A minibinder against a GAD-related domain-containing protein

The surface covered by the binder on its target, a GAD-related domain-containing protein from Eubacteriales, was built around strands bearing aromatic and aliphatic side chains. A helical segment, the amino-terminal stretch and several loops, one rich in phenylalanine, completed the site. The binder was a helical miniprotein of 81 residues. All structures and outcomes described here were computed, and none came from an assay.

Target sequence: MNTVALQDFQSYAKVNDNVINKFKNKISKTLLKIWQNYGLGTFMNGYIKVINPDDYQSIIDNTYFPYKDAVPIFVTAFGDIITLESGEYISIMYFRYGKCELMLKDFDFF

Starting binder: SERLELFRFFLEVYLAILKAHPDMSAEEGIELFRKLVNSFGLSKEEARRLFESVMDYAVENLGMTLEQRAEWKKKVEEMVN

Predicted structure:
Amino acid sequence: MNTVALQDFQSYAKVNDNVINKFKNKISKTLLKIWQNYGLGTFMNGYIKVINPDDYQSIIDNTYFPYKDAVPIFVTAFGDIITLESGEYISIMYFRYGKCELMLKDFDFF
Amino acid sequence: SERLELFRFFLEVYLAILKAHPDMSAEEGIELFRKLVNSFGLSKEEARRLFESVMDYAVENLGMTLEQRAEWKKKVEEMVN
């Protein structure tokens, strides 16, 4: 496997320390490394945007999303909001069909 | 390694997107996968092997039928060959 990661990442901002401190115990170590090493920005040719959770918290709070401790972390080009729940579970809120769906944390692909 | 963990994390994101969009066309799904592997600089051969595993996972866990798997396999061969 190649040693390069996120080679097409285009940063638009650093994640400031206030945001890191607020969320460091609510997100995975993997996301924290992304914030620290890459910041906020896009990759996958613009398909995935790493976002500041504070900018999207009101959408989560004001929708029928089932998990109140969800942290919005990415937005897709389809308009999906991807969240981490309890620091482990990946969930997707997608507006095209008005649905919210929980993915399992146990991904044993490798 | 940190790179492998990061890749696995985004592979999980990709699979979550597939689950959330069960009517996604083979072309769309393959283009998204290509963007993912390109972001991590996987070789063409690594990407092909991984995509076989992705389709197997989708059949076992995401409701992909064997007919859809064959369609996706045929389409990926058309798009990269």

Each round applied one or more edits to the incumbent, the best design up to that point, and compared the variant with it.

Round 1. With p.Val13Gly in place, the binder was predicted to bind far worse than the starting design, which remained the incumbent. Val13, in the binder's first helix, had rested on target Phe74, whereas the glycine variant could not be placed reliably. Glycine presumably removed a hydrophobic contact and also made the helix less stable.

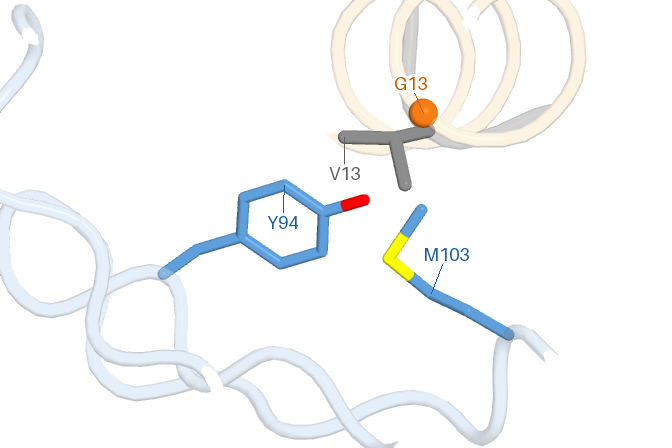
The p.Val13Gly site near target Tyr94 and Met103, with the old binder laid onto the new pose, the old side chain gray, the new residue orange and target residues blue. In every panel, a dashed line is a polar contact in that particular model; the text follows the consensus of the predictions, so the two can differ.

Round 2. After p.Phe9Asn, binding was expected to be far looser, and the edit was dropped. Binder Phe9, also in the first helix, had lain among target Thr30, Ile34, Ile73, Phe74 and Ile90. No dependable complex emerged with asparagine, whose small polar amide was probably a poor filling for this largely nonpolar pocket.

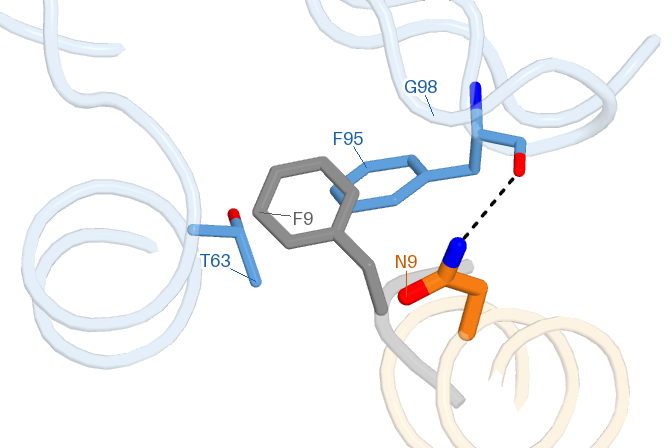
The p.Phe9Asn site, with the old binder laid onto the new pose, and target Thr63, Phe95 and Gly98.

Round 3. Predicted binding under p.His21Arg was essentially preserved, and the incumbent stood. In the loop after the binder's first helix, His21 had touched target Phe78 and hydrogen-bonded to Asp80 and Arg96. Arginine kept the Phe78 contact and packed against target Tyr94, to which it also hydrogen-bonded, but brought its positive charge near Arg96. Binder Met24 meanwhile left Phe78. Gains and losses apparently cancelled.

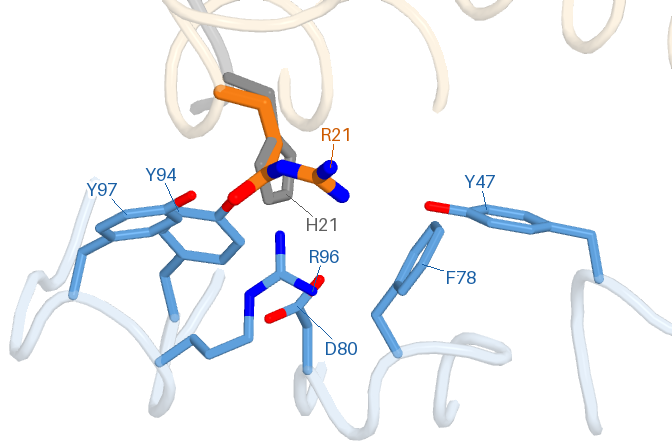
The p.His21Arg site with target Phe78, Asp80, Tyr94 and Arg96.

Round 4. The model estimated that p.Met24Asp greatly diminished binding, so methionine stayed. This binder loop residue had leaned on target Phe78, and the aspartate variant had no well-defined position on the target. Because that contact had been lost harmlessly in round 3, a likelier cause was a charge in nonpolar surroundings or a disturbance of the binder's own fold.

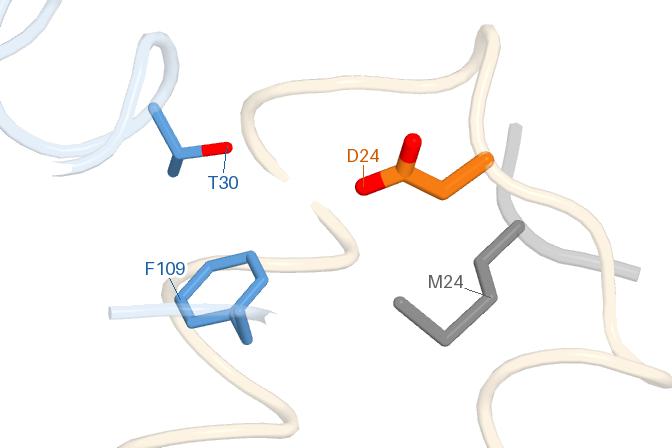
The p.Met24Asp site, with the old binder laid onto the new pose, and target Thr30 and Phe109.

Round 5. The p.Ser39Phe variant lost predicted affinity and was set aside. Ser39, in the binder's second helix, had formed backbone-to-backbone hydrogen bonds with target Leu6 and Gln7 and had also hydrogen-bonded to Asp8. With phenylalanine the binding mode became uncertain. The ring offered no hydroxyl, and its bulk may have held the backbones apart.

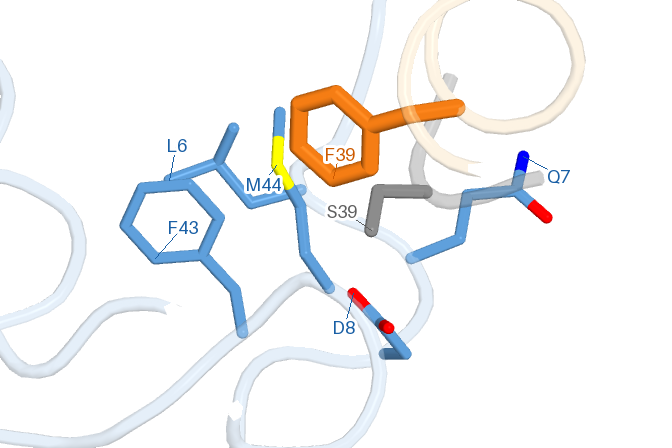
The p.Ser39Phe site with target Leu6, Gln7, Asp8, Phe43 and Met44.

Round 6. With p.Lys35Arg, computed binding rose far above the incumbent's, and the variant took its place. Lys35, in the binder's second helix, had lain against target Met44 and Asn45. Arginine retained both contacts and added a hydrogen bond to the backbone of Met44. Its longer reach and broad guanidinium donor group plausibly helped secure this target loop.

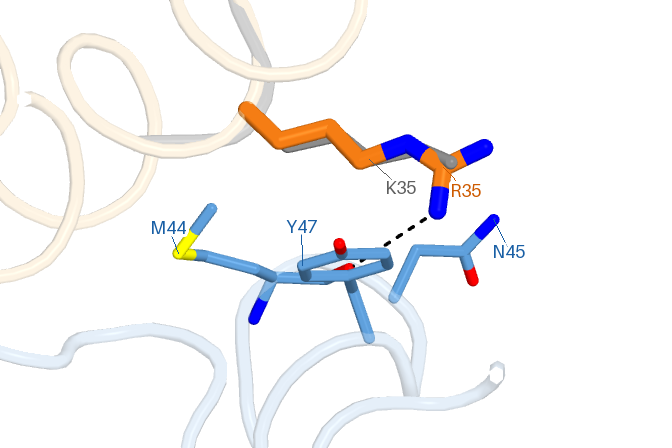
The p.Lys35Arg site with target Met44, Asn45 and Tyr47.

Round 7. With p.Ala16Gly in place, the binder was predicted to bind far worse, and alanine was retained. Ala16, in the binder's first helix, had packed against target Met103, while glycine only grazed Ile92 and Met103. The missing methyl group probably cost both close packing and helical stability.

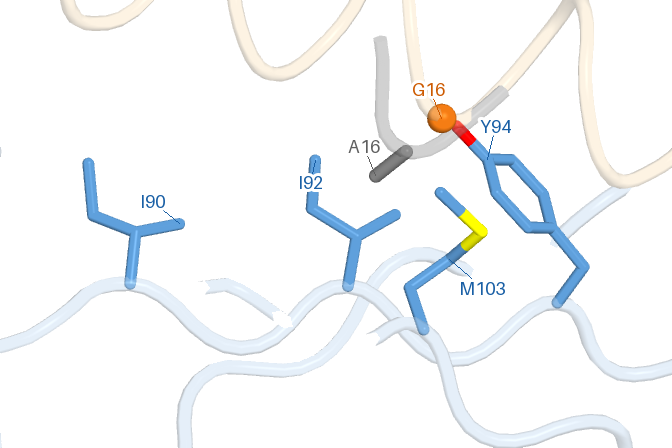
The p.Ala16Gly site with target Ile90, Ile92, Tyr94 and Met103.

Round 8. After p.Ser39Phe, now made in the binder carrying Arg35, binding was expected to be far looser, and the edit was rejected. The serine had still been hydrogen-bonded to target Leu6, Gln7 and Asp8, and its replacement again left no trustworthy arrangement. The arginine one helical turn away evidently could not compensate.

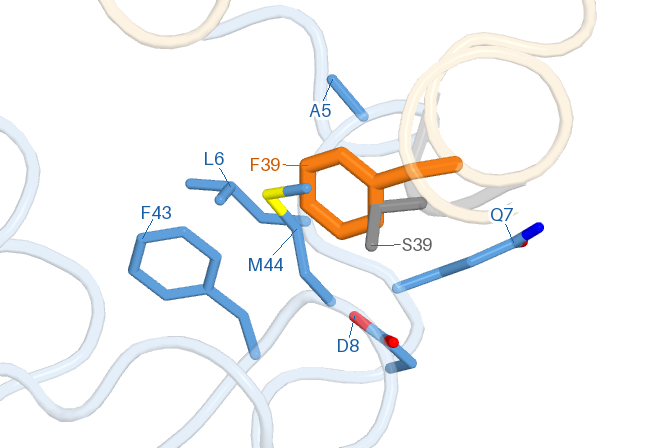
The p.Ser39Phe site with target Ala5, Leu6, Gln7 and Asp8.

Round 9. Predicted binding under p.Phe7Ile was improved, and the edit joined Arg35 in the incumbent. Phe7, in the binder's first helix, had made no lasting target contact, and isoleucine merely brushed target Phe110. Elsewhere, target Asn2 gained packing from binder Arg3 and a hydrogen bond from the backbone of binder Gly41. The benefit may therefore have been indirect, arising from a small change in how the binder sat.

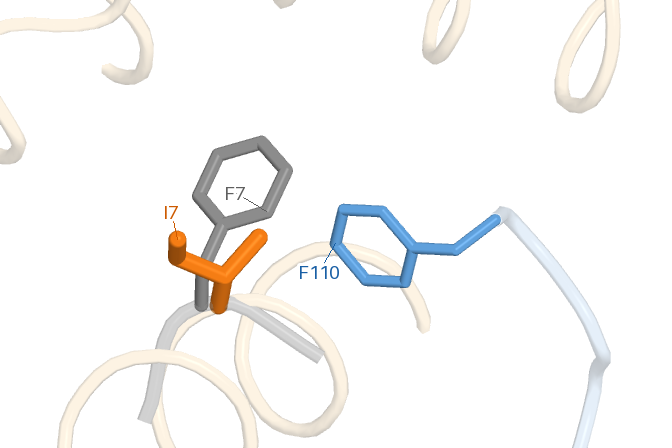
The p.Phe7Ile site with target Phe110.

Round 10. The model estimated that p.Ile17Leu diminished binding, and the incumbent stood. Ile17, late in the binder's first helix, had met target Tyr47 and Thr76, whereas leucine met Tyr47 and Ile92. The contacts with target Asn2 disappeared, as did the hydrogen bond from binder Arg3 to the backbone of target Val4. Since the side chains are isomers, shape was the likely cause, with the altered branching perhaps nudging the whole helix.

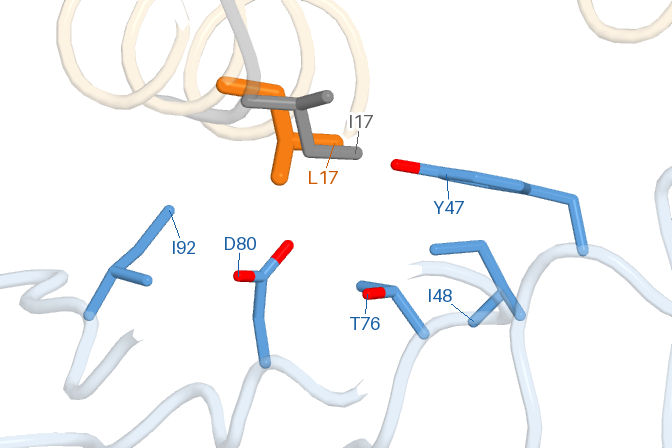
The p.Ile17Leu site with target Tyr47, Thr76 and Ile92.

Round 11. The p.Glu5Asn variant lost predicted affinity and was discarded. Glu5, early in the binder's first helix, had formed a salt bridge with target Lys33. The shorter, neutral asparagine scarcely reached target Thr30, and binder Arg3 and Gly41 lost hold of target Asn2. The charge pair had probably helped position this end of the helix.

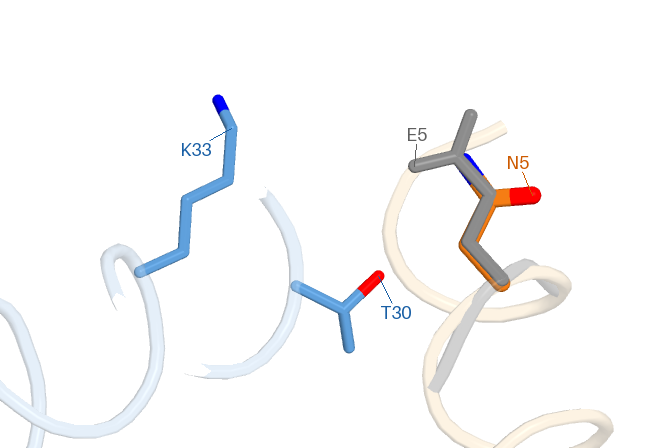
The p.Glu5Asn site with target Thr30 and Lys33.

Round 12. With p.Glu2Leu/p.Leu6Arg/p.Ile17Leu/p.Tyr57Ile, computed binding fell far below the incumbent's, and none of the edits was kept. In the binder's first helix, Glu2 had touched target Lys33, Leu6 had touched target Ile34, and Ile17 had met target Tyr47 and Thr76. Tyr57, in its third helix, had covered target Met103 and Phe107. The variant found no convincing placement. Arginine at a hydrophobic contact was one suspect, and Leu17 had already been unfavorable alone, but the blame could not be apportioned.

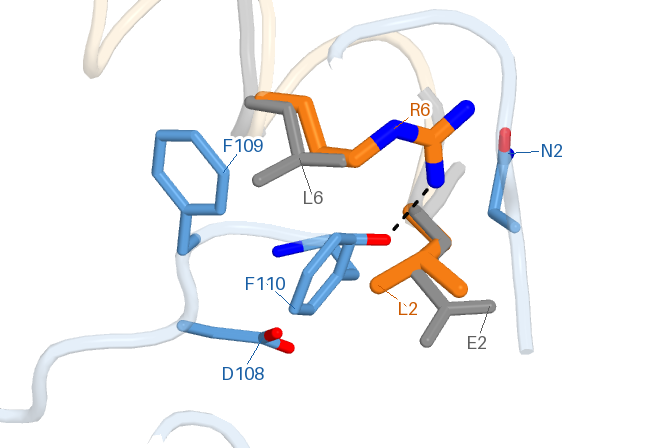
The p.Glu2Leu/p.Leu6Arg sites, with the old binder laid onto the new pose, and target Asn2, Asp108, Phe109 and Phe110.

Round 13. With p.Phe10Leu/p.Leu11Gly/p.Arg35Lys/p.Phe40Leu in place, the binder was predicted to bind better and became the incumbent. In its first helix, Leu10 kept target Phe43 and Phe74 but gave up target Leu6 and Ile34, and Gly11 traded packing on target Phe109 for a faint touch on Phe107. In its second helix, the restored Lys35 stayed against target Met44 and Asn45 without the backbone hydrogen bond, and Leu40 only skimmed target Ala5 and Leu6, where phenylalanine had packed. Binder Glu2 gained a salt bridge with target Lys33, and binder Leu6 gained target Val4 and Leu6, while binder Arg3 left target Thr3 and Val4. The thinner contacts at the edited sites did not explain the gain. Smaller side chains may have let the binder settle differently, but no single edit could be credited.

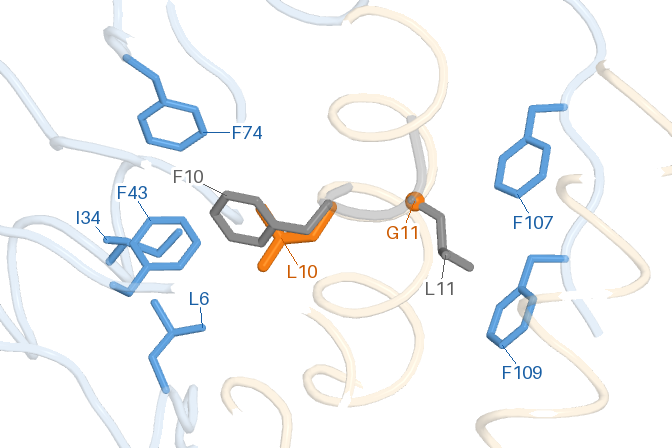
The p.Phe10Leu/p.Leu11Gly sites with target Leu6, Ile34, Phe43, Phe74, Phe107 and Phe109.

Round 14. After p.Glu2Arg/p.Leu6Phe/p.Leu15Ser/p.Ile17Leu, all in the first helix, binding was expected to be far looser, and the set was dropped. Binder Glu2 had paired with target Lys33, and binder Leu6 had nestled among target Val4, Leu6, Thr30 and Ile34. Binder Leu15 had met target Phe107, and binder Ile17 target Tyr47 and Thr76. No reliable complex was obtained. Charge repulsion, crowding, lost hydrophobic contact and altered branching could each have contributed.

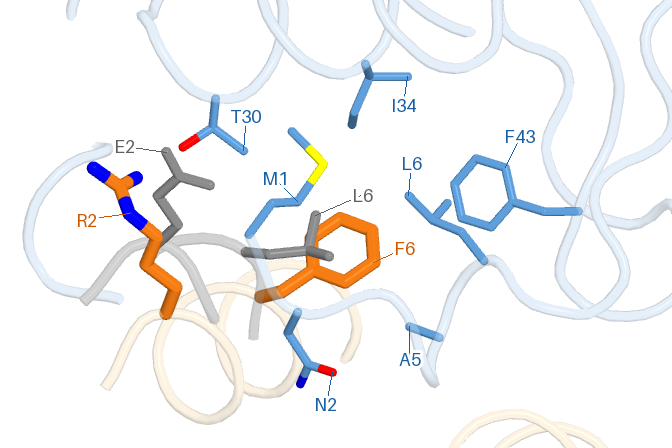
The p.Glu2Arg/p.Leu6Phe sites with target Asn2, Leu6, Thr30 and Ile34.

Round 15. Predicted binding under p.Phe9Tyr was impaired, so phenylalanine stayed. Binder Phe9 had been lodged among target Thr30, Phe74, Leu84 and Ile90. Tyrosine added a hydrogen bond to target Ser28 but lost Leu84. The new bond perhaps failed to repay the cost of burying a hydroxyl, consistent with the preference for nonpolar groups suggested by round 2.

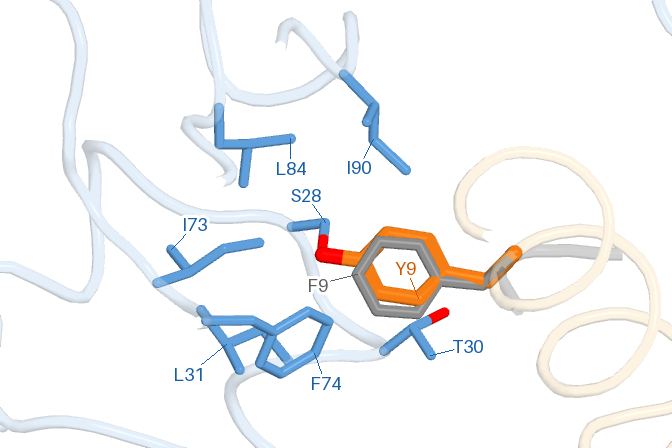
The p.Phe9Tyr site with target Ser28, Thr30, Phe74, Leu84 and Ile90.

Round 16. The model estimated that p.Ile17Val left binding about the same, and isoleucine was retained. Valine kept target Tyr47 but lost Thr76, while binder Arg8 gained target Phe109 and binder Leu6 lost target Val4. As both valine and leucine had given up Thr76, that loss alone could hardly explain round 10. The site more plausibly favored the beta-branched shape shared by valine and isoleucine.

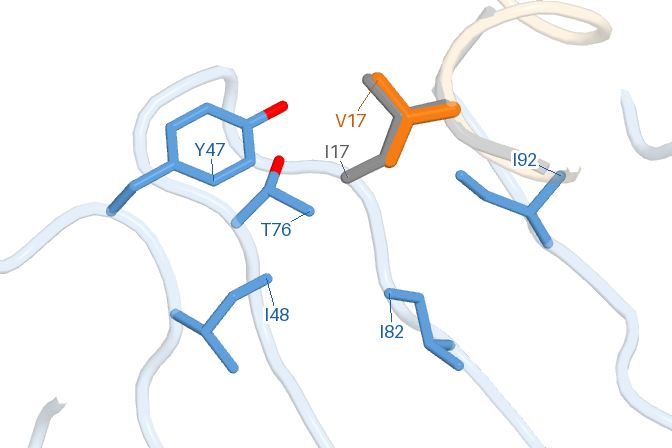
The p.Ile17Val site with target Tyr47, Thr76, Ile82 and Ile92.

Round 17. The p.Glu2Ile/p.Gly11Ala/p.Ala16Val/p.Ser53Glu variant roughly kept its predicted affinity and did not displace the incumbent. In the binder's first helix, Ile2 still touched target Lys33 but lost the salt bridge and the contact with target Asn2. Binder Ala11 sat more firmly on target Phe107, and binder Val16 reached target Ile90 and Ser91 as well as Ile92 and Met103. Glu53, in the binder's third helix, kept target Phe109 but lost Phe107, and binder His21 left target Phe78. Added packing may have offset these losses.

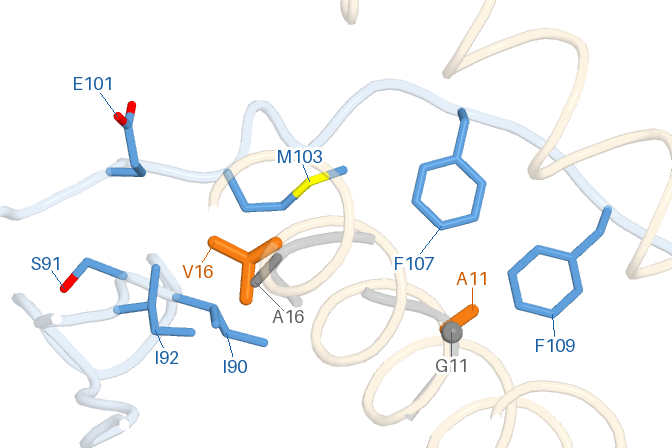
The p.Gly11Ala/p.Ala16Val sites with target Ile90, Ser91, Ile92, Met103 and Phe107.

Round 18. With p.Leu62Glu, computed binding was about level with the incumbent's, and the edit was not adopted. Neither side chain at this binder loop position made a persistent target contact, which probably explained why the charge was tolerated. Binder Tyr57 lost touch with target Met103 at no evident cost.

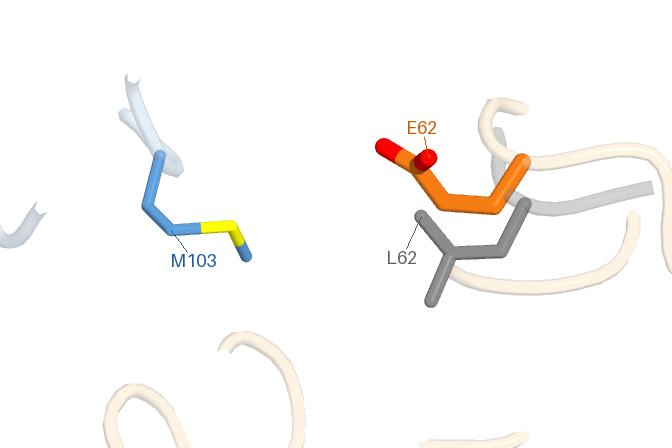
The p.Leu62Glu site with target Met103.

The best design was the one from round 13, predicted to bind far better than the start and modelled with a confident interface. It carried p.Phe7Ile/p.Phe10Leu/p.Leu11Gly/p.Phe40Leu, position 35 having returned to lysine.

Final binder: SERLELIRFLGEVYLAILKAHPDMSAEEGIELFRKLVNSLGLSKEEARRLFESVMDYAVENLGMTLEQRAEWKKKVEEMVN

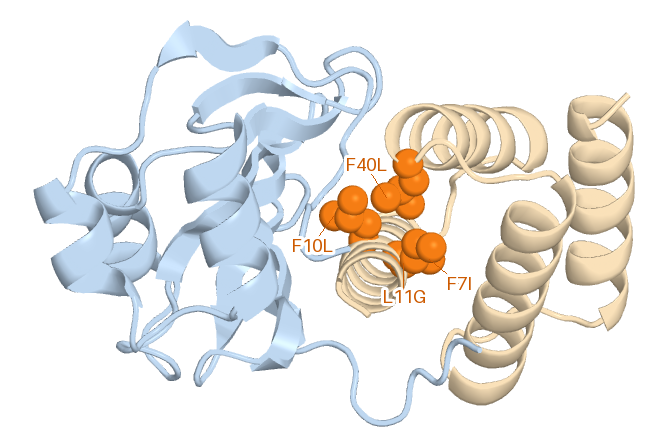
The whole final complex, with the target pale blue, the binder pale orange and the side chains that differ from the start as orange spheres.

The predictions favored a binder that laid a nonpolar helical face across the target's strands. That face called for phenylalanine at binder position 9, valine at 13 against target Phe74, a small side chain such as alanine at 16 near target Ile92 and Met103, and isoleucine or valine at 17 against target Tyr47. Aromatic bulk was not needed everywhere: isoleucine was preferred at binder position 7, and leucine served at 10 and 40 within a combined change.

Around this core, the predictions favored acidic binder side chains near target Lys33, serine at binder position 39 beside target Gln7 and Asp8, and methionine over aspartate at binder position 24. Arginine at binder position 35 was strongly favored as a single edit, although the best design lacked it. The binder features to avoid were glycine at 13 or 16, a polar group at 9, leucine at 17 and a bulky ring at 39.